Side-chain preferences of a minibinder against the flagellar secretion chaperone FliS

The starting design is a 76-residue minibinder whose four helices and connecting loops spread across the largely helical surface of its target, FliS from a Myxococcales bacterium.

Target sequence: MIPTRKNNPYAQARVDSASPEQILIMLYDAAIKDIRTAQEAIAVNDRGQKAKSLDHGVKVVMELINSLRPDKAPEIAENLRRLYDFMIDRMIQANLKNDAEQLTPVMKVLVELREAWVEAIRMQRANRNSGVLGA

Starting design: KKTLKEVKEEVEEYRDYLPYFVDFDRAEEAAERLLVNDDGDDSNTDDTLKKMYEKFKERHGEDYEEVIKELEKMVE

The two are predicted to dock like this:
């Protein structure tokens, strides 16, 4: 095991240079990596790596929930929260049951929502270039 | 109740209002904590996940399993 500092300088540089919207995508990518790693770990009976990856993945998704603003946009925030709750349940079940099939729908939600966020951000930036949003 | 496809469309429709439903300052703090400062300590992670599960169930109350069953339909 390579000793790591508590502050990963490569990850720090990525976070420091990322736009706020890119931070959201980075969290999705981290969760996707966690799910893929857990699926691989279950396939080879590596319970330690499975638990580590799923623990991190659940924490990432909980922070996605914490980043919602239900007071500002209650309908879309609630719809996203319900999907995130489902993902957390399935990640926990995958760990408890040692069952990678529980993670298939989690990966589906992550990939499809990531695509929606990327497209929304791309469209928003196109509007900014035309001056529609101002700033 | 919206499906996953409908939620994707909703996110894209709200593209001009992203800061109104996502707190990007909180997301950055999460990235610092989970992507930068995570040291990868896996000691007792199974026990930690069990504790997180109990807290997650407690937050959703006695209707937890019914709620999860309904959420399953959203993803299908």

Binder helix 1 lies against the target helices carrying Asn79 and Ala116, and the following loop passes target Trp117. Helix 2 sits by target Leu27 and Glu63, helix 3 by Asp55 and Ile92, and helix 4 by Phe86. All structures and binding outcomes described here are computed predictions, not measurements. Each variant is compared with the template, the best design so far, and its mutations are carried forward only where stated. Mutated residues always belong to the binder.

1. Tyrosine in place of Lys8 is combined with glutamate in place of Leu35. The lysine rests on target Glu112 and Ala116 and forms a salt bridge with Glu115, while the leucine meets target Met26 and Leu27. In this variant, the predicted bond with the target is far weaker than in the template. No reliable binding arrangement emerges. Placing a charge against hydrophobic residues is a plausible cause, but either mutation could be responsible.

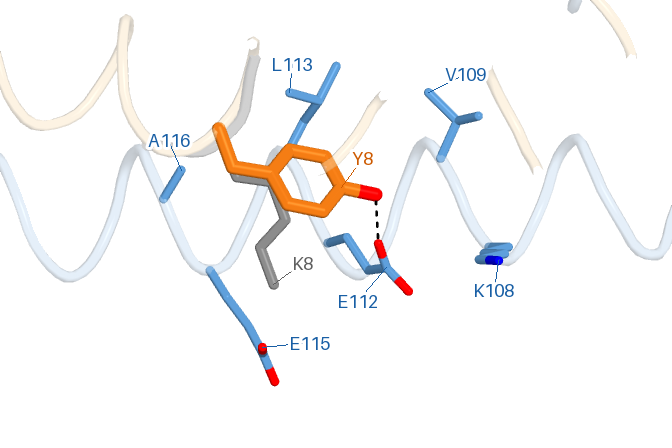
Tyrosine (orange) in place of Lys8 (gray), with target residues including Glu112, Glu115 and Ala116 in blue. The close-ups each come from a single predicted structure, whose polar contacts are dashed; the discussion ignores those that don't recur across predictions.

2. Tyrosine in place of Phe24 adds a hydroxyl to a ring touching target Pro20, Glu21 and Leu24. With this mutation applied, modelled binding is roughly maintained. The ring keeps the first two partners and loses Leu24, suggesting that this contact is dispensable.

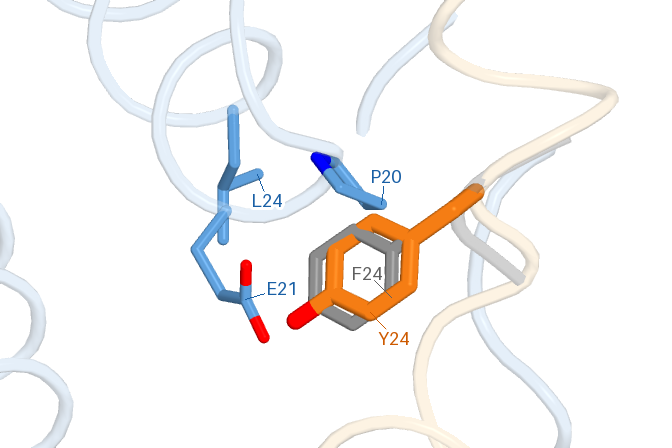
Tyrosine in place of Phe24, with target Pro20, Glu21 and Leu24.

3. Serine stands in place of Val7, which nestles against target Asn79, Leu80 and Leu83. The substitution reduces predicted affinity. Serine only grazes Asn79 and Leu83, and binder Glu10 loses its hydrogen bond to the backbone of target Ile76. Although binder Val11 now reaches target Leu80, a small polar residue probably covers this leucine patch too poorly.

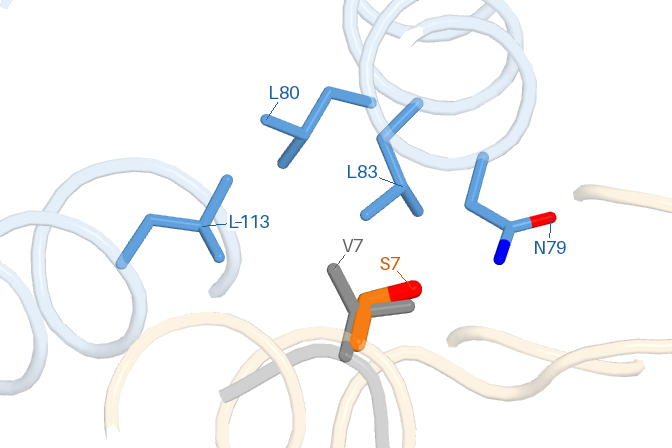
Serine in place of Val7, with target Asn79, Leu80, Leu83 and Leu113.

4. Isoleucine in place of Lys8 accompanies tyrosine in place of Leu71. The lysine contacts target Glu112, Glu115 and Ala116, and the leucine target Arg82 and Phe86. With both mutations, the binder is expected to bind about as tightly. Isoleucine retains only Glu112, while tyrosine adds target Asp85 to the leucine's partners. The Glu115 salt bridge seems inessential, although a loss and a gain may cancel.

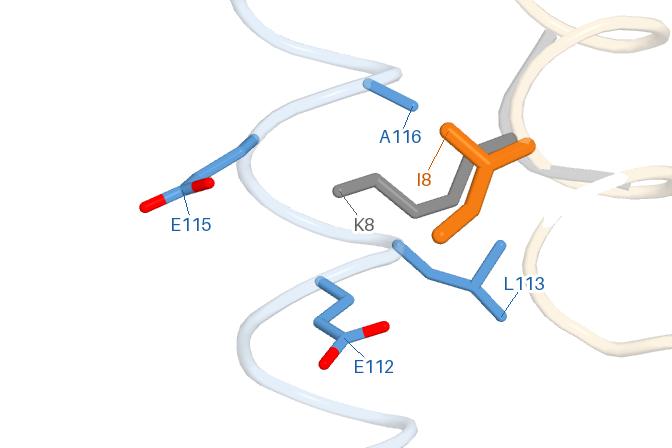
Isoleucine in place of Lys8, with target Glu112, Glu115 and Ala116.

5. Lysine is introduced in place of both Glu10 and Ala30. The glutamate hydrogen-bonds to target Asn79 and the Ile76 backbone, close to Glu75, and the alanine touches target Glu63. The pair appears to impair modelled binding severely. The complex is too uncertain for its contacts to be read. Nearby target acids evidently do not guarantee a gain from lysine, and lost hydrogen bonds or crowding may outweigh any attraction.

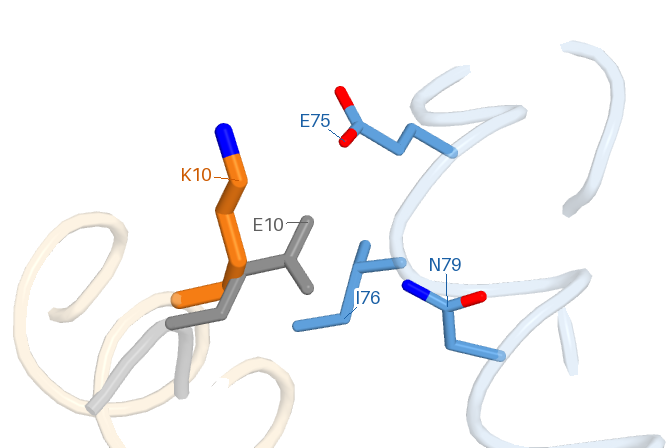
Lysine in place of Glu10, with target Glu75, Ile76 and Asn79.

6. Alanine in place of Asp38 shortens a loop residue that only brushes target His56. In this variant, the computed bond with the target is about as strong as in the template. Alanine finds no lasting partner, so the carboxylate probably contributes little.

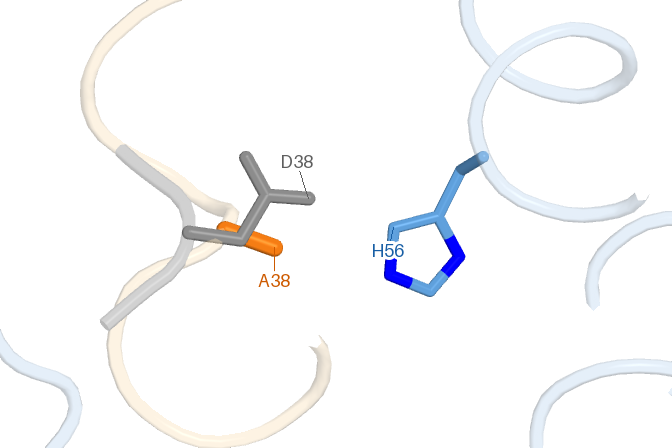
Alanine in place of Asp38, with target His56.

7. Histidine in place of Tyr20 comes with asparagine in place of Leu34. The tyrosine skims target Arg69, Lys72 and Ala73, whereas the leucine lies against target Lys59, Val60 and Glu63. With both applied, predicted binding is reduced. Histidine remains peripheral. Asparagine preserves a backbone hydrogen bond to target His56 and the Val60 contact but loses Lys59 and Glu63. Diminished nonpolar packing is the likelier cause, though neither mutation is tested alone.

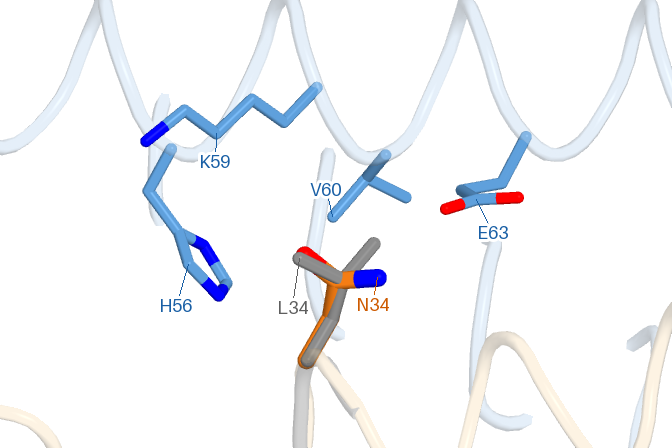
Asparagine in place of Leu34, with target His56, Lys59, Val60 and Glu63.

8. Asparagine in place of Asp23 neutralizes a residue that touches target Ser67 and Arg69 and shares a backbone hydrogen bond with Ser67. The substitution is essentially neutral with respect to predicted affinity. All these contacts persist, suggesting that the backbone matters more here than the charge.

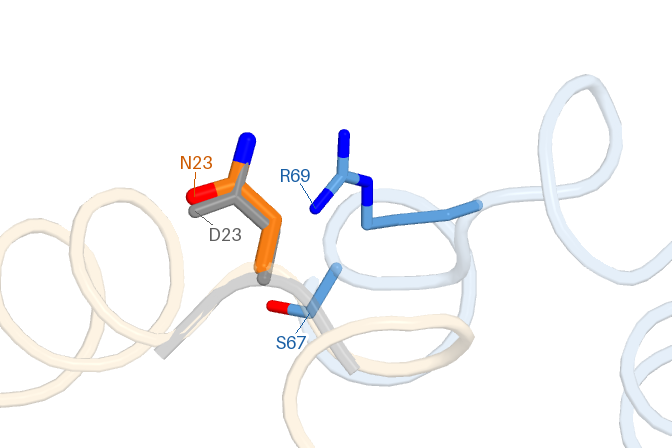
Asparagine in place of Asp23, with target Ser67 and Arg69.

9. Asparagine in place of Asp42 alters a loop residue resting on target Lys52. With this mutation, the binder is expected to bind about as tightly. The amide instead hydrogen-bonds to target Asp55, apparently exchanging one polar contact for another of similar worth.

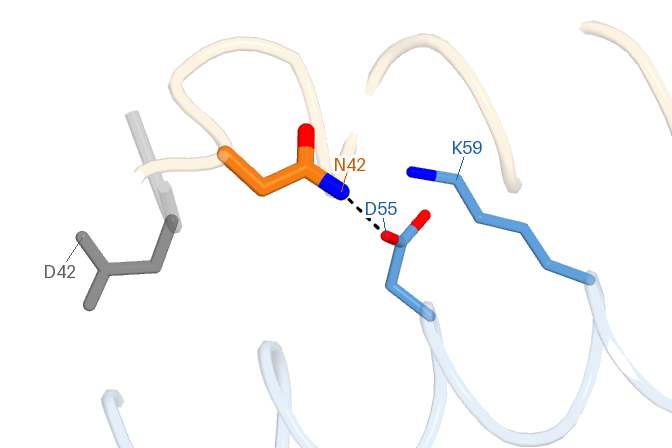
Asparagine in place of Asp42, with target Asp55 and Lys59 and the old binder superimposed on the new pose.

10. Methionine in place of Phe21 is paired with serine in place of Thr48. The phenylalanine touches target Ala73, Ile76 and Trp117 and shares a backbone hydrogen bond with Arg69, while the threonine scarcely reaches target Asp55. The pair appears to improve modelled binding and is carried forward. Methionine keeps only Ile76 and Trp117, and serine hydrogen-bonds to Asp55. The gain may reflect that bond, an easier fit of the flexible methionine, or both.

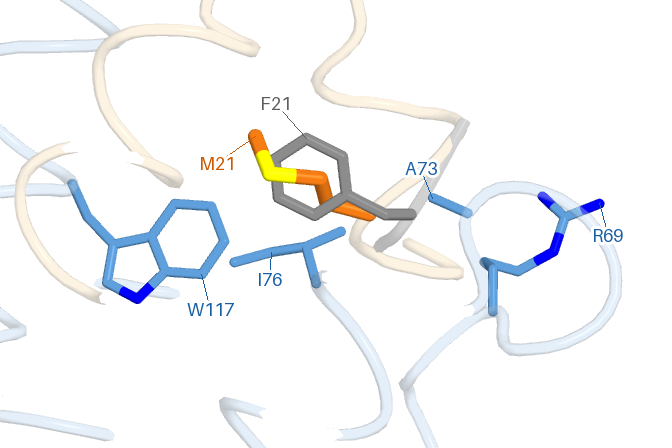
Methionine in place of Phe21, with target Arg69, Ala73, Ile76 and Trp117.

11. Proline stands in place of Thr45, which meets target Ala51 and Asp55 early in binder helix 3. In this variant, the predicted bond with the target is stronger than in the template, and the mutation is kept. Proline lies against target Ala51 and Lys52. Its ring offers nonpolar surface and may steady the start of the helix, where a backbone amide hydrogen is not needed.

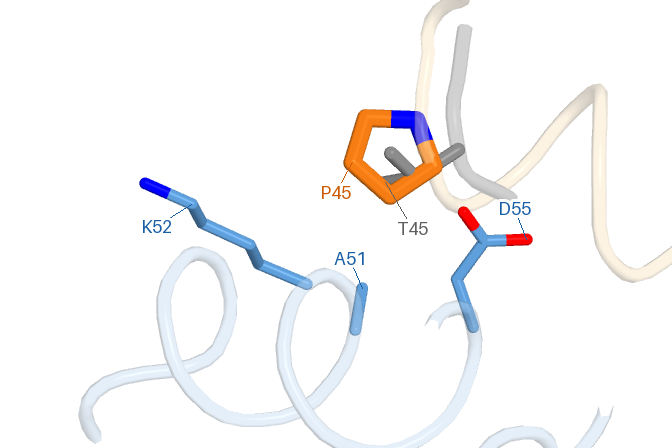
Proline in place of Thr45, with target Ala51, Lys52 and Asp55.

12. Leucine in place of Ala30 enlarges a side chain facing target Glu63. With it applied, computed binding is reduced. Leucine gains no new partner, while binder Ala27 loses a backbone hydrogen bond to target Ser67 and binder Arg59 a salt bridge to target Asp85. The added bulk probably disturbs the close seating of helix 2.

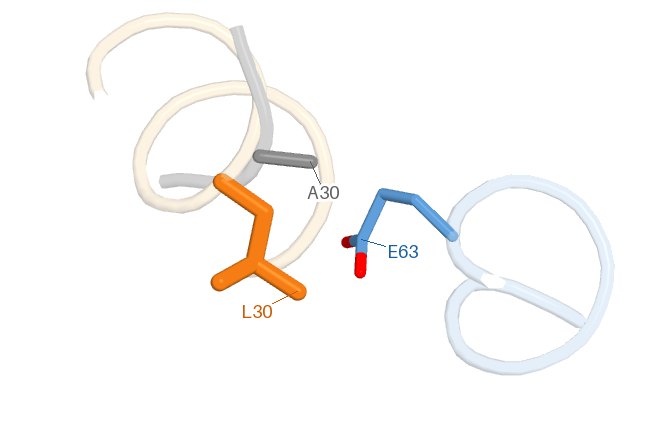
Leucine in place of Ala30, with target Glu63.

13. Tyrosine in place of Lys8 now accompanies aspartate in place of Met21. The lysine contacts target Glu112, Glu115 and Ala116, and the methionine target Ile76 and Trp117. The substitutions greatly reduce predicted affinity. Tyrosine keeps only Ala116, aspartate leaves the hydrophobic pair for a salt bridge with target Arg69, and binder Leu4 and Val7 lose some packing. Uncovering nonpolar surface is probably costly, but tyrosine also features in the poorly faring first variant and may share the blame.

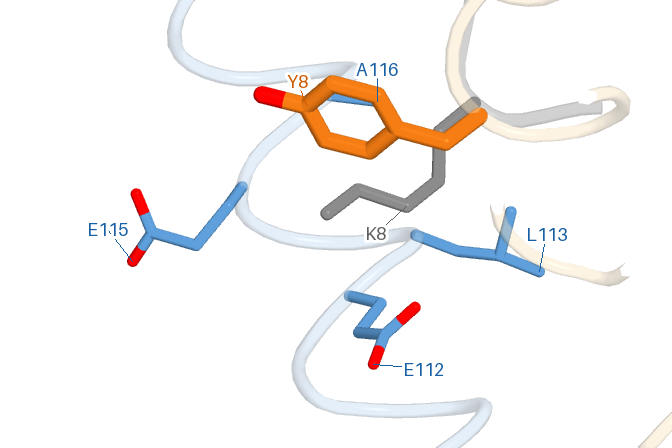
Tyrosine in place of Lys8, with target Glu112, Leu113, Glu115 and Ala116.

14. Tyrosine in place of Met52 joins leucine in place of Phe56 on helix 3. The methionine touches target Asp55, Val58, Lys59 and Met62, and the phenylalanine target Asp85, Ile88 and Asp89. With both, the binder is expected to bind about as tightly. The new residues keep all these partners except Asp55, suggesting that this surface accepts large side chains of different shapes.

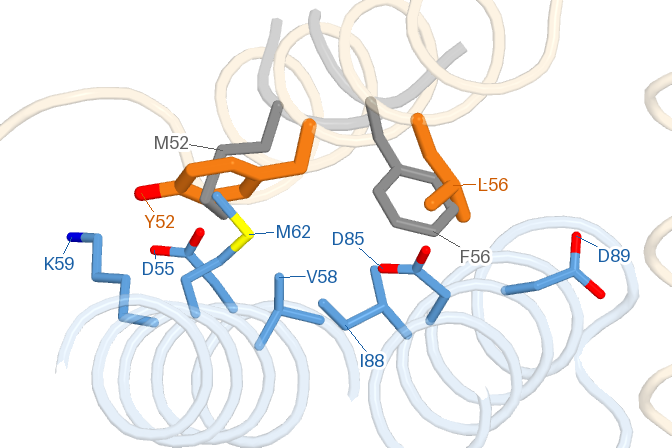
Tyrosine in place of Met52 and leucine in place of Phe56, with target Val58, Met62, Asp85 and Ile88.

15. Phenylalanine stands in place of Tyr53, which rests on target Ile92 and hydrogen-bonds to Gln93. The mutation appears to have little effect on modelled binding. The hydrogen bond disappears, but the ring touches target Ile92 and Leu96, so hydrophobic contact seems sufficient.

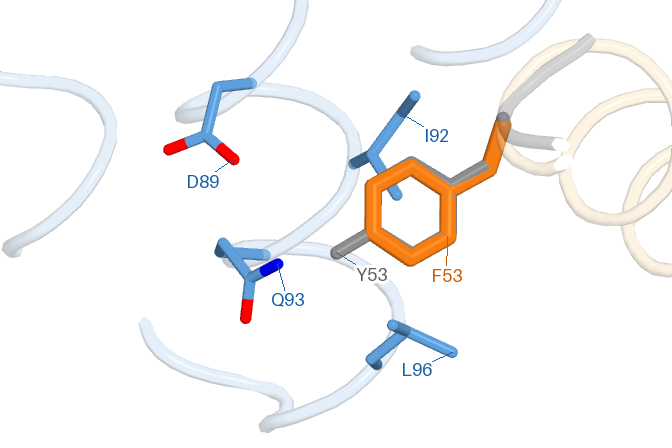
Phenylalanine in place of Tyr53, with target Ile92, Gln93 and Leu96.

16. Tyrosine in place of Val22 is combined with arginine in place of Ser48. The valine touches target Trp117, and the serine hydrogen-bonds to target Asp55. With both applied, predicted binding is reduced. Tyrosine leaves Trp117 for target Leu24 and Ser67, while arginine forms a salt bridge with Asp55 but approaches target Lys59. Either the lost tryptophan contact or repulsion between positive charges could outweigh the new bridge.

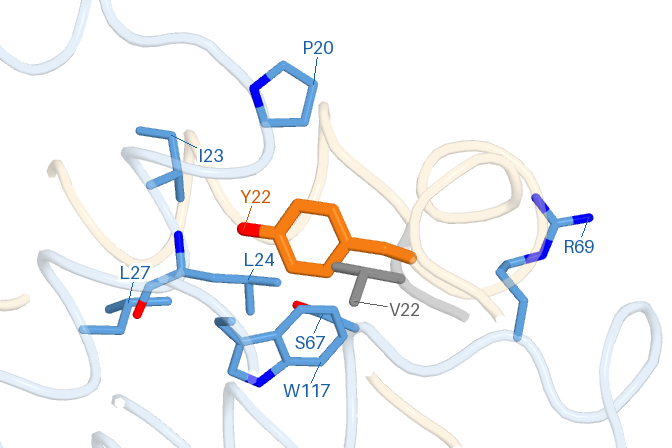
Tyrosine in place of Val22, with target Leu24, Ser67 and Trp117.

17. Valine stands in place of Arg33, the salt-bridge partner of target Glu63. The substitution is about neutral with respect to predicted affinity. Valine makes no persistent contact, while a backbone hydrogen bond appears between binder Asp38 and target Lys6. The bridge may be worth little, or gains elsewhere may offset it.

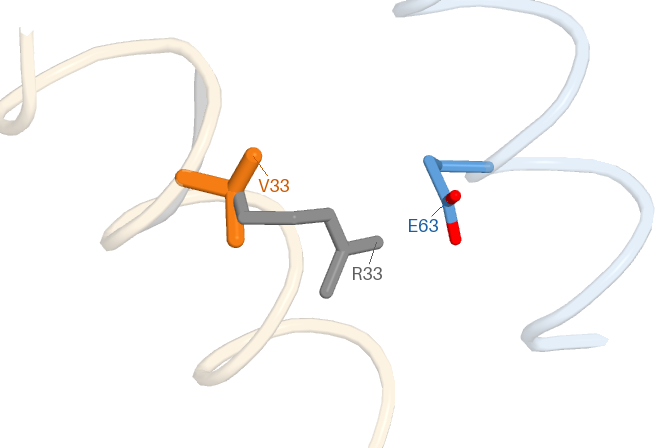
Valine in place of Arg33, with target Glu63.

18. Serine in place of Glu28 shortens a residue in glancing contact with target Ile23. With it, the binder is expected to bind about as tightly. Serine is equally marginal there, consistent with a position at the rim of the interface.

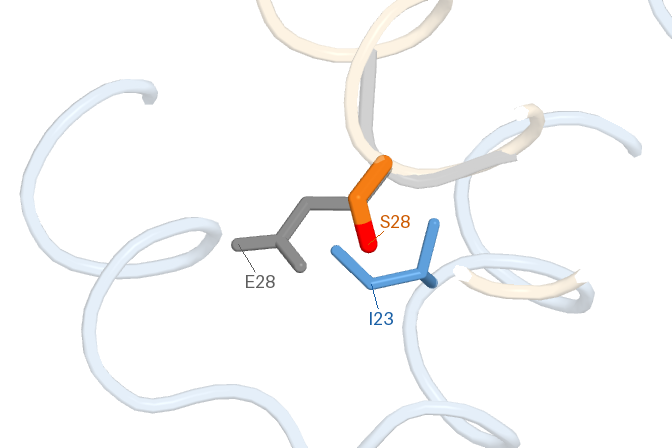
Serine in place of Glu28, with target Ile23.

19. Valine in place of Glu12 accompanies isoleucine in place of Leu18. The glutamate touches target Ala116 and Glu119, and the leucine target Trp117, Ile121 and Gln124. The pair appears to improve modelled binding and is retained. Valine keeps both partners, isoleucine exchanges Gln124 for target Ala120, and binder Lys8 loses its bridge to target Glu115. Removing an acid beside Glu119 and fitting the nonpolar patch more closely are both plausible reasons, which this variant cannot separate.

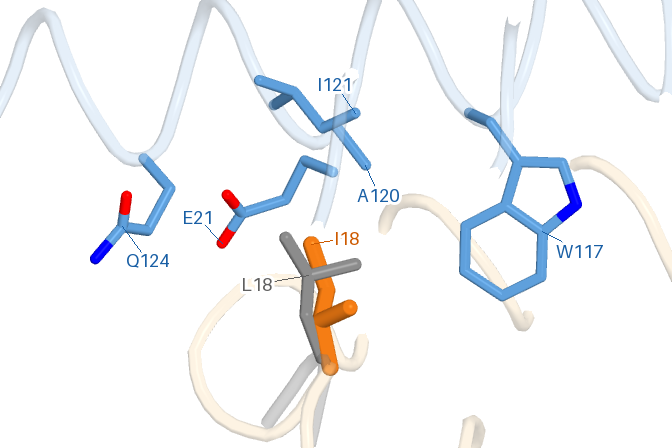
Isoleucine in place of Leu18, with target Trp117, Ala120, Ile121 and Gln124.

Variant 19 is the best design overall and is predicted to bind far better than the start, with a confidently modelled interface. It carries valine in place of Glu12, isoleucine in place of Leu18, methionine in place of Phe21, proline in place of Thr45 and serine in place of Thr48.

Final design: KKTLKEVKEEVVEYRDYIPYMVDFDRAEEAAERLLVNDDGDDSNPDDSLKKMYEKFKERHGEDYEEVIKELEKMVE

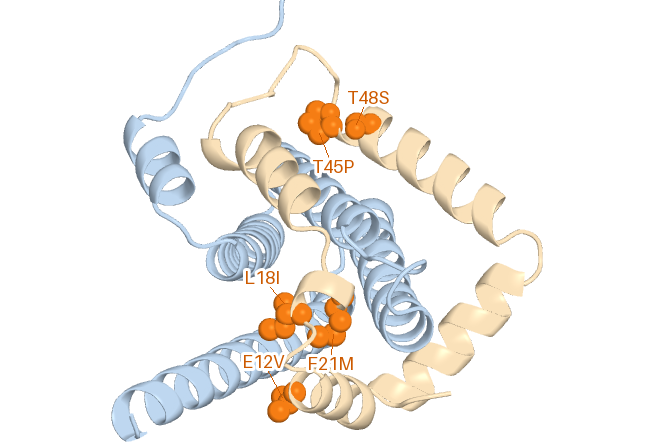
The final complex, with the target pale blue, the binder pale orange and side chains that differ from the start as orange spheres.

The predictions favor a binder that covers the target's hydrophobic patches with moderately sized nonpolar side chains. Binder Val7 serves target Leu80 and Leu83, binder Val12 meets target Ala116, binder Ile18, Met21 and Val22 gather around target Trp117, and binder Leu34 and Leu35 cover target Val60, Met26 and Leu27. On helix 3, they favor proline at position 45, a small hydrogen-bond donor at 48 facing target Asp55, and large, mostly nonpolar residues at 52, 53 and 56, where shape is less critical. Many of these preferences rest on paired mutations, and binder Leu4, Val36 and Val75 make broad contacts but remain untested.

The predictions weigh against bulk at binder position 30 and a small polar residue at 7 and, less certainly, against polar or acidic residues at 21, 34 and 35, tyrosine at 8 or 22, lysine at 10 and arginine at 48. Charges at 23, 28, 33, 38 and 42 can each be removed with little predicted effect, and variants that gain a salt bridge while surrendering hydrophobic contact are expected to bind less tightly.